The starting design was a 75-residue minibinder that lay with its fourth helix against the helices of the target, FliT from Methylobacter.

Target sequence: MHTKADQLLDLTRAMLAAAQSDDWDEFELQEQQRSAMLDVIFGNQDDMESAKLYLADAIEQLLLIDQEITALISQQRDLASQELRHLKHARQGNKAYQIAADDPL

Starting binder sequence: SASERIEDLRRRAIEARTPEERRELARQLIEAFRSAGYEDPARLVERALEPAERPDDYRHTRDTAMLAYYKAKLQ

The predicted pose of the binder on its target:
């Protein structure tokens, strides 16, 4: 019974929940699904006129949620940058060279 | 038309293979948004292109900019 608008909102809420839980692998999976759905709804064959009434309110809500997601991404990037600088400073003071492998999101 | 240009740039950005190609398509998308009067989507993409910090984290910001464009278009 979900409309396409409800499906977009569900995906966006799942993206937010994943970001809030610091689960960036899950975030990327949900983001890929949302991007694919946006392409289906707004891409090659969709007629914007038939979509107007059902999607306008949903898009407004998506944009509000996306603002919070963007803030969480920026926060994660800032923390990672600070940690990398601290590791570089510690390495400069050592005789042994060591590379810590980290998986950025 | 302006809408056709914007949608073409979106599709080409999905297919882009190098960071340089992605950045160039993003610059063209900014210009296409501004030429058509969609200032908010243009600003969203522009912030993602700040060269000092994030050369390749574009997908989320592109999708958010497209949503802002679709919102403006549906009004």
């Amino acid at each position: 019974m979900h409309t396409k608008a409800d499906q977009l909102l569900d995906l966006t809420r799942a993206m937010l929940a994943a970001a809030q839980s610091d689960d960036w692998d899950e975030f990327e999976l949900q983001e890929q699904q949302r991007s694919a759905m946006l392409d289906v709804i707004f891409g090659n064959q969709d007629d914007m006129e038939s979509a107007k009434l059902y999607l306008a309110d949903a898009i407004e809500q998506l944009l509000l949620i996306d603002q919070e997601i963007t803030a969480l991404i920026s926060q994660q990037r800032d923390l990672a940058s600070q940690e990398l600088r601290h590791l570089k400073h510690a390495r400069q003071g050592n005789k042994a060279y060591q590379i810590a492998a980290d998986d950025p999101l | 038309s302006a809408s056709e240009r914007i949608e073409d740039l979106r599709r080409r950005a999905i297919e882009a293979r190098t960071p340089e190609e992605r950045r160039e398509l993003a610059r063209q998308l900014i210009e296409a948004f501004r030429s058509a009067g969609y200032e908010d989507p243009a600003r969203l993409v522009e912030r993602a292109l700040e060269p000092a910090e994030r050369p390749d984290d574009y997908r989320h910001t592109r999708d958010t900019a497209m949503l802002a464009y679709y919102k403006a278009k549906l009004q």

All structures and binding effects here were computed, not measured.

At one end of that helix, binder Asp57 and Arg59 formed salt bridges with target Arg77 and Glu31. In the middle, binder His60 and Thr64 hydrogen-bonded to target Thr70 and Asp66. Further along, binder Leu67, Tyr70 and Leu74 covered a largely nonpolar surface, and binder Lys71 paired with target Glu60. From the first helix, binder Arg10 reached target Asp39. This design was the first reference, meaning the best design so far, on which each variant was built.

## Design 1

Judged against the reference, E53D+R59K conferred essentially no change in predicted binding. Binder position 53 made no lasting contact either way. Binder Lys59 still lay against target Glu31 but lacked arginine's salt bridge, while binder Lys73 gained a hydrogen bond to target Gln45. Neither substitution was kept.

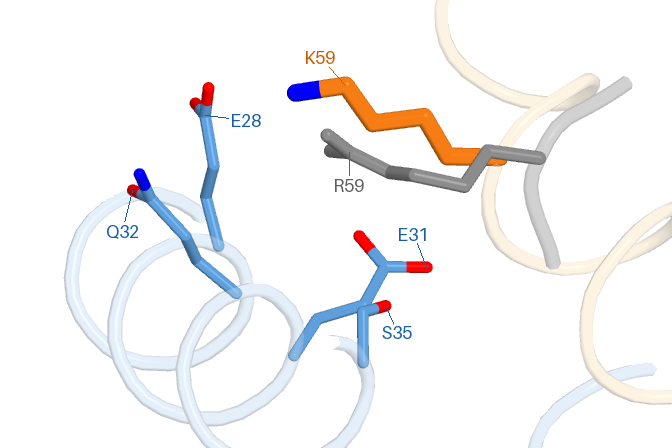
R59K near target Glu28 and Glu31, with the old side chain gray, the new one orange and target residues blue. Throughout, dashed lines are the polar contacts of just the one model drawn; the discussion ignores those that don't recur across predictions.

## Design 2

What T61L+D63R did was boost predicted binding. Binder Asp63 had touched target Ser35 and Leu38; in a shifted pose, arginine instead bridged to target Glu28 and Glu31, complementing their negative charge. Binder Leu61 only grazed target Thr70. The two contributions were not separated, and both substitutions entered the reference.

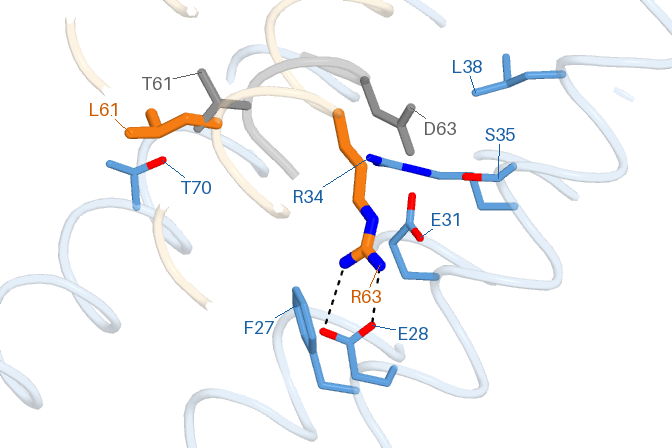
T61L+D63R with target Glu28, Glu31 and Thr70.

## Design 3

Predicted binding with R63H held. Histidine stayed against target Glu31 but lost both salt bridges. Binder His60 gained contacts with target Phe27 and Glu31, which may have compensated. The reference kept arginine.

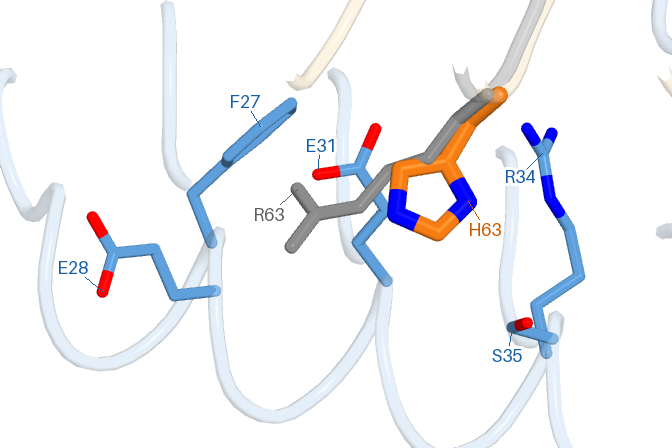
R63H beside target Phe27, Glu28 and Glu31.

## Design 4

The E53W+L74Q variant was predicted to engage the target far less strongly than the reference, and could not be placed reliably. Binder Glu53 had paired with target Arg77, and binder Leu74 had nestled among target Phe42, Met48, Lys52, Leu55 and Ala56. A polar amide probably suited that greasy pocket poorly, though either substitution could have been responsible.

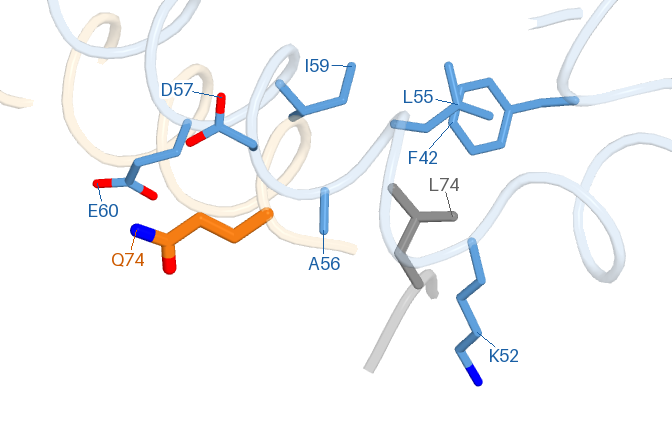
L74Q, laid onto the reference pose, near target Phe42, Leu55 and Ala56.

## Design 5

Against the reference, the R47I+R63K variant's modelled hold was far looser, with no dependable pose. Binder Arg47 had only brushed target Thr70, and lysine preserved the charge facing target Glu28 and Glu31, so the contacts did not explain the loss.

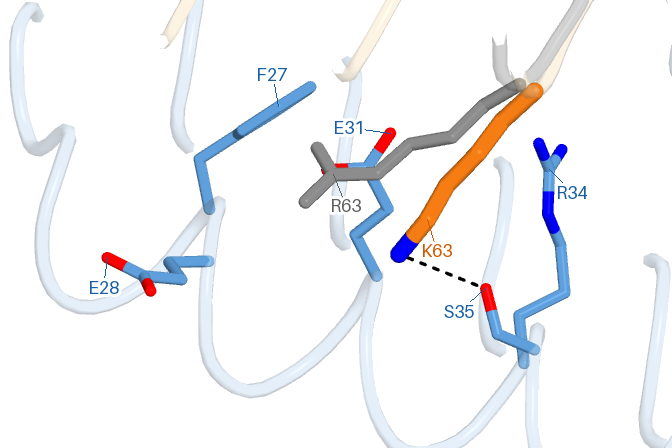
R63K near target Glu28 and Glu31.

## Design 6

R10E+L74F conferred diminished predicted binding and left the placement uncertain. Glutamate reversed the charge that had paired with target Asp39, while phenylalanine may have been too bulky for the pocket around binder Leu74. Either could have cost binding.

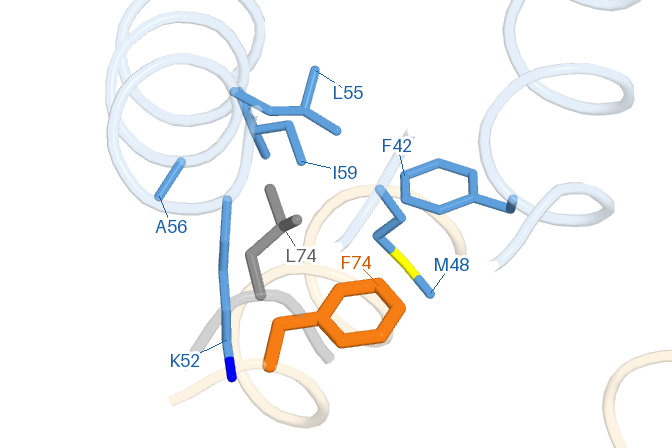
L74F among target Phe42, Met48 and Leu55.

## Design 7

What L67Y+L74E did was sharply reduce predicted binding, leaving no credible pose. Binder Leu67 had rested against target Leu38, Leu62 and Leu63. A larger, more polar ring there and a charge at binder position 74 both seemed ill matched to nonpolar surroundings.

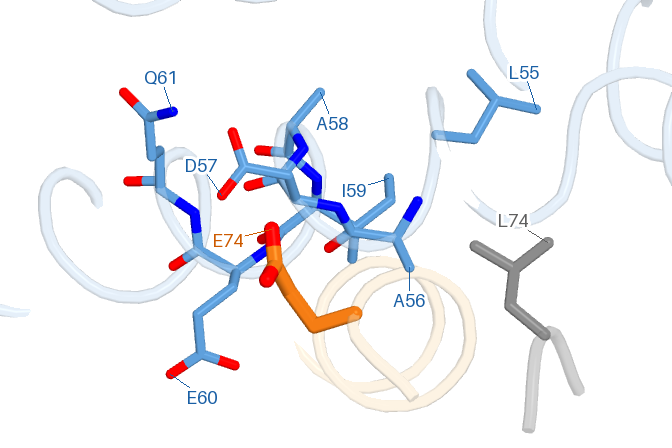
L74E, laid onto the reference pose, near target Leu55, Ala56 and Ile59.

## Design 8

Predicted binding with D56R improved. Aspartate had made no lasting contact, whereas arginine lay against target Trp24 and Ile73. Its long chain and flat guanidinium group plausibly suited these aromatic and aliphatic neighbours. D56R was carried forward.

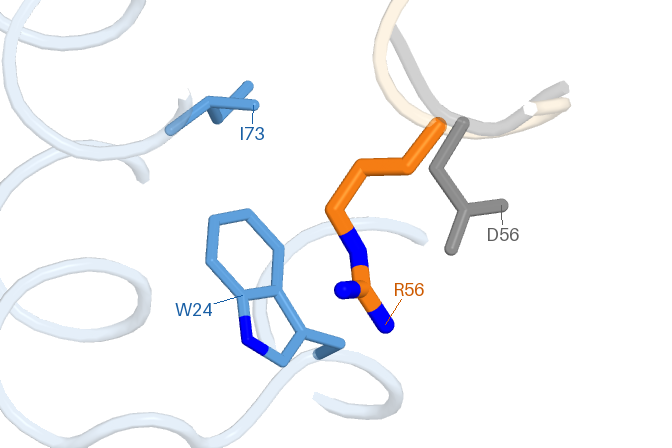
D56R with target Trp24 and Ile73.

## Design 9

The R59L+K71E variant was computed to engage the target far less strongly than the reference, and its position was unresolved. Binder Arg59 and Lys71 had formed salt bridges with target Glu28 and Glu60, respectively. Both positive charges were removed, and binder Glu71 probably added repulsion.

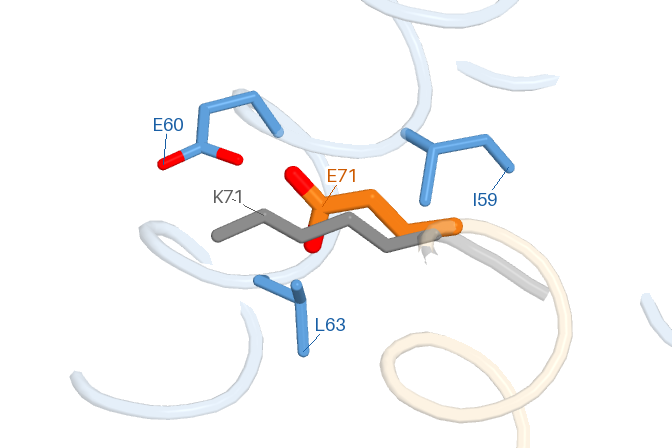
K71E, laid onto the reference pose, near target Glu60 and Leu63.

## Design 10

The R59L+L74I variant's predicted hold was looser than the reference's. Binder Leu59 lost the bridge to target Glu28, while binder Ile74 met the same pocket residues as leucine, perhaps with a poorer fit. Since R59L allowed a defined pose here, K71E seemed the likelier source of the previous design's larger loss.

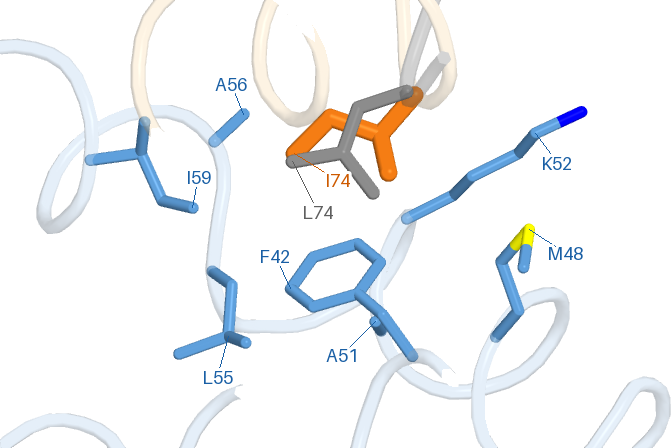
L74I among target Phe42, Lys52, Leu55 and Ala56.

## Design 11

R56M+L67W conferred greatly diminished predicted binding, without a trustworthy pose. Methionine replaced the arginine lying on target Trp24, and tryptophan may have overcrowded the target's leucine cluster. Their effects could not be told apart.

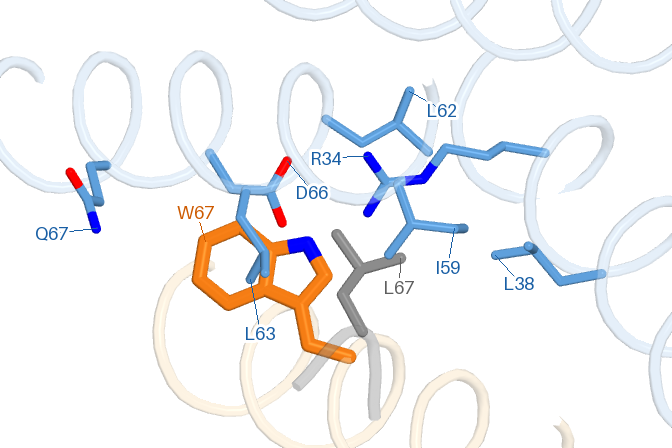
L67W, laid onto the reference pose, near target Leu38, Leu62 and Leu63.

## Design 12

What L74H did was greatly reduce predicted binding, and no reliable placement emerged. This substitution isolated binder Leu74, which had fitted against target Phe42, Lys52, Leu55 and Ala56. A flat, polar ring apparently could not replace its aliphatic packing.

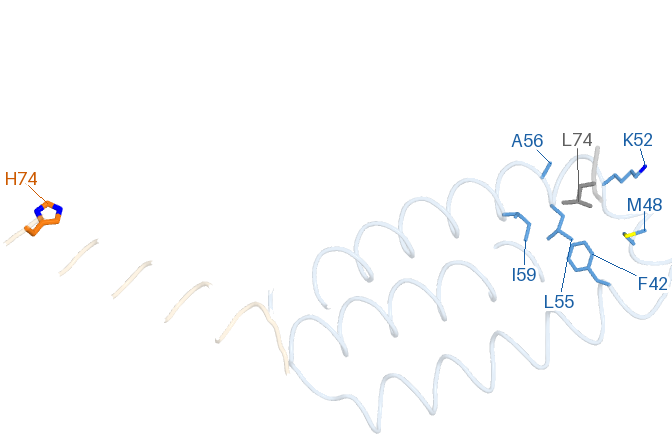
L74H, laid onto the reference pose, near target Phe42 and Leu55.

## Design 13

Predicted binding with H60R+T64K worsened severely, and the pose became uncertain. Binder His60 had hydrogen-bonded to target Thr70 and the backbone of target Asp66, and binder Thr64 also bonded to that aspartate. Longer, positive side chains may have broken this close fit despite the nearby negative charge.

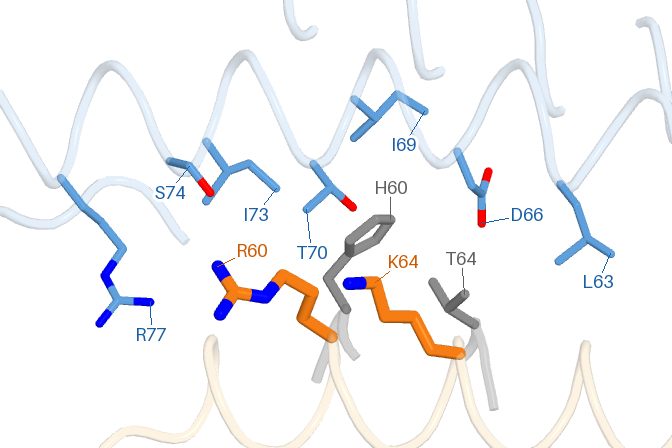
H60R+T64K near target Asp66, Ile69 and Thr70.

## Design 14

The R63G variant was predicted to engage the target about as strongly as the reference. Glycine gave up the bridges to target Glu28 and Glu31, but binder Arg56 picked up the former and binder Arg10 bonded to target Ser35. The original bridges thus appeared replaceable. The reference stayed unchanged.

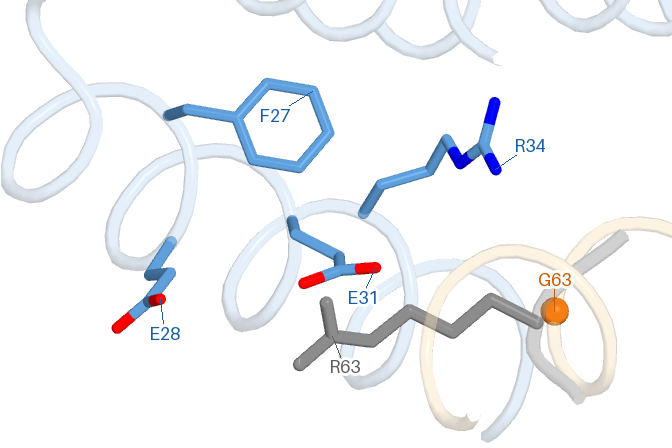
R63G near target Glu28 and Glu31.

## Design 15

Judged against the reference, the P51N+D57L variant's predicted hold was far firmer. Binder Leu57 gave up aspartate's bridge to target Arg77 but stayed against target Ile73, plausibly a better partner for a nonpolar side chain. Binder position 51 made no lasting contact, though removing a proline may have eased the third helix. Neither was tested alone, and both were carried forward.

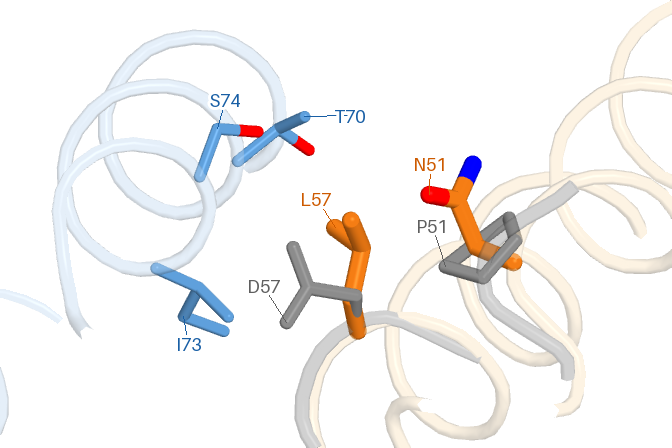
P51N+D57L, with the old binder laid onto the new pose, and target Thr70, Ile73 and Ser74.

## Design 16

P55S conferred greatly diminished predicted binding. Neither residue touched the target consistently, so contacts offered no explanation. Binder Pro55 may have helped shape the start of the fourth helix.

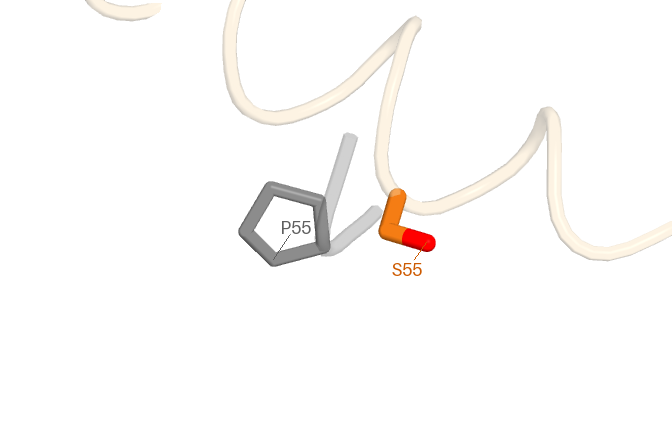
P55S, with the old binder laid onto the new pose and no target residue close enough to draw.

## Design 17

What L61Y+Y70A did, basically, was leave predicted binding as it was. Binder Ala70 kept contact with target Phe42 but lost target Leu38, while binder Tyr61 settled onto target Thr70, which leucine had only skimmed. Gain and loss may have cancelled, and neither substitution was kept.

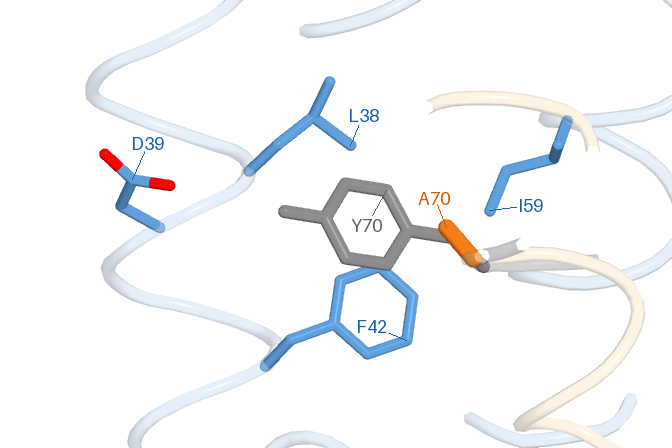
Y70A near target Leu38 and Phe42.

## Design 18

Predicted binding with H60L+T64M worsened. Both new side chains still packed around target Asp66, but the hydrogen bonds to it and to target Thr70 disappeared, as did salt bridges from binder Arg63 and Lys71 to target Glu28 and Glu60. Packing alone seemed a poor replacement for polar pairing.

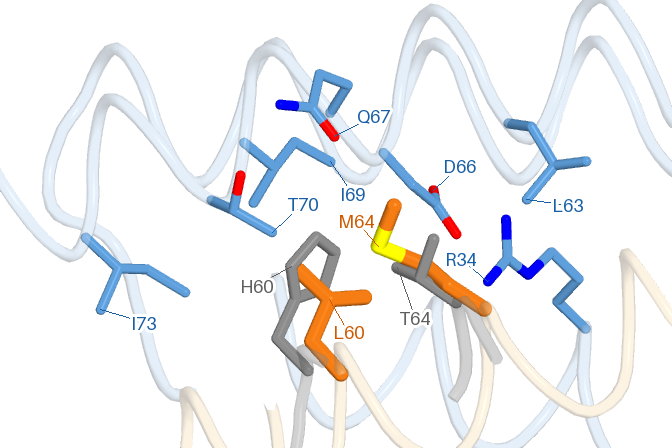
H60L+T64M with target Leu63, Asp66 and Thr70.

## Design 19

The R59E+R63E variant was predicted to engage the target about as strongly as the reference. Binder position 59 lost only a glancing contact, and binder Glu63 traded the bridges to target Glu28 and Glu31 for a hydrogen bond to target Ser35. This acidic patch apparently did not require positive partners at these positions. The reference stood.

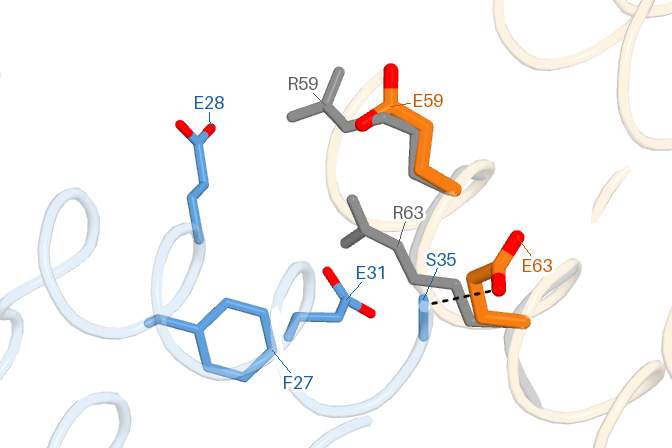
R59E+R63E near target Glu28, Glu31 and Ser35.

## The final design

The best design carried P51N+D56R+D57L+T61L+D63R and was predicted to bind far better than the start.

Final binder sequence: SASERIEDLRRRAIEARTPEERRELARQLIEAFRSAGYEDPARLVERALENAERPRLYRHLRRTAMLAYYKAKLQ

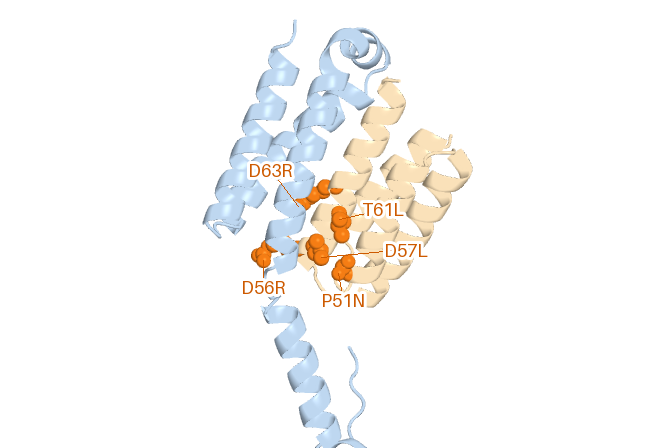
The final complex, with the target pale blue, the binder pale orange and side chains that differ from the start as orange spheres.

The predictions favored a helix with nonpolar packing at both ends and hydrogen bonds between. At one end, they favored binder Leu74 in the pocket by target Phe42 and Leu55, binder Leu67 on the target's leucine cluster, and a positive binder Lys71 facing target Glu60. In the middle, they favored polar binder His60 and Thr64 against target Asp66 and Thr70. At the other end, they favored a long binder Arg56 on target Trp24 and a nonpolar binder Leu57 on target Ile73, with binder Pro55 retained and Asn51 alongside. The evidence was most direct for binder positions 55, 56 and 74, each changed alone.

Binder position 63 accepted varied chemistry, and positions 59, 61 and 70 tolerated some paired changes. The predictions disfavored polar replacements for binder Leu74 and serine in place of Pro55. Less certainly, because the substitutions came in pairs, they also disfavored bulky aromatics at binder positions 67 and 74, acids at 10 and 71, and loss of the hydrogen-bonding pair at 60 and 64.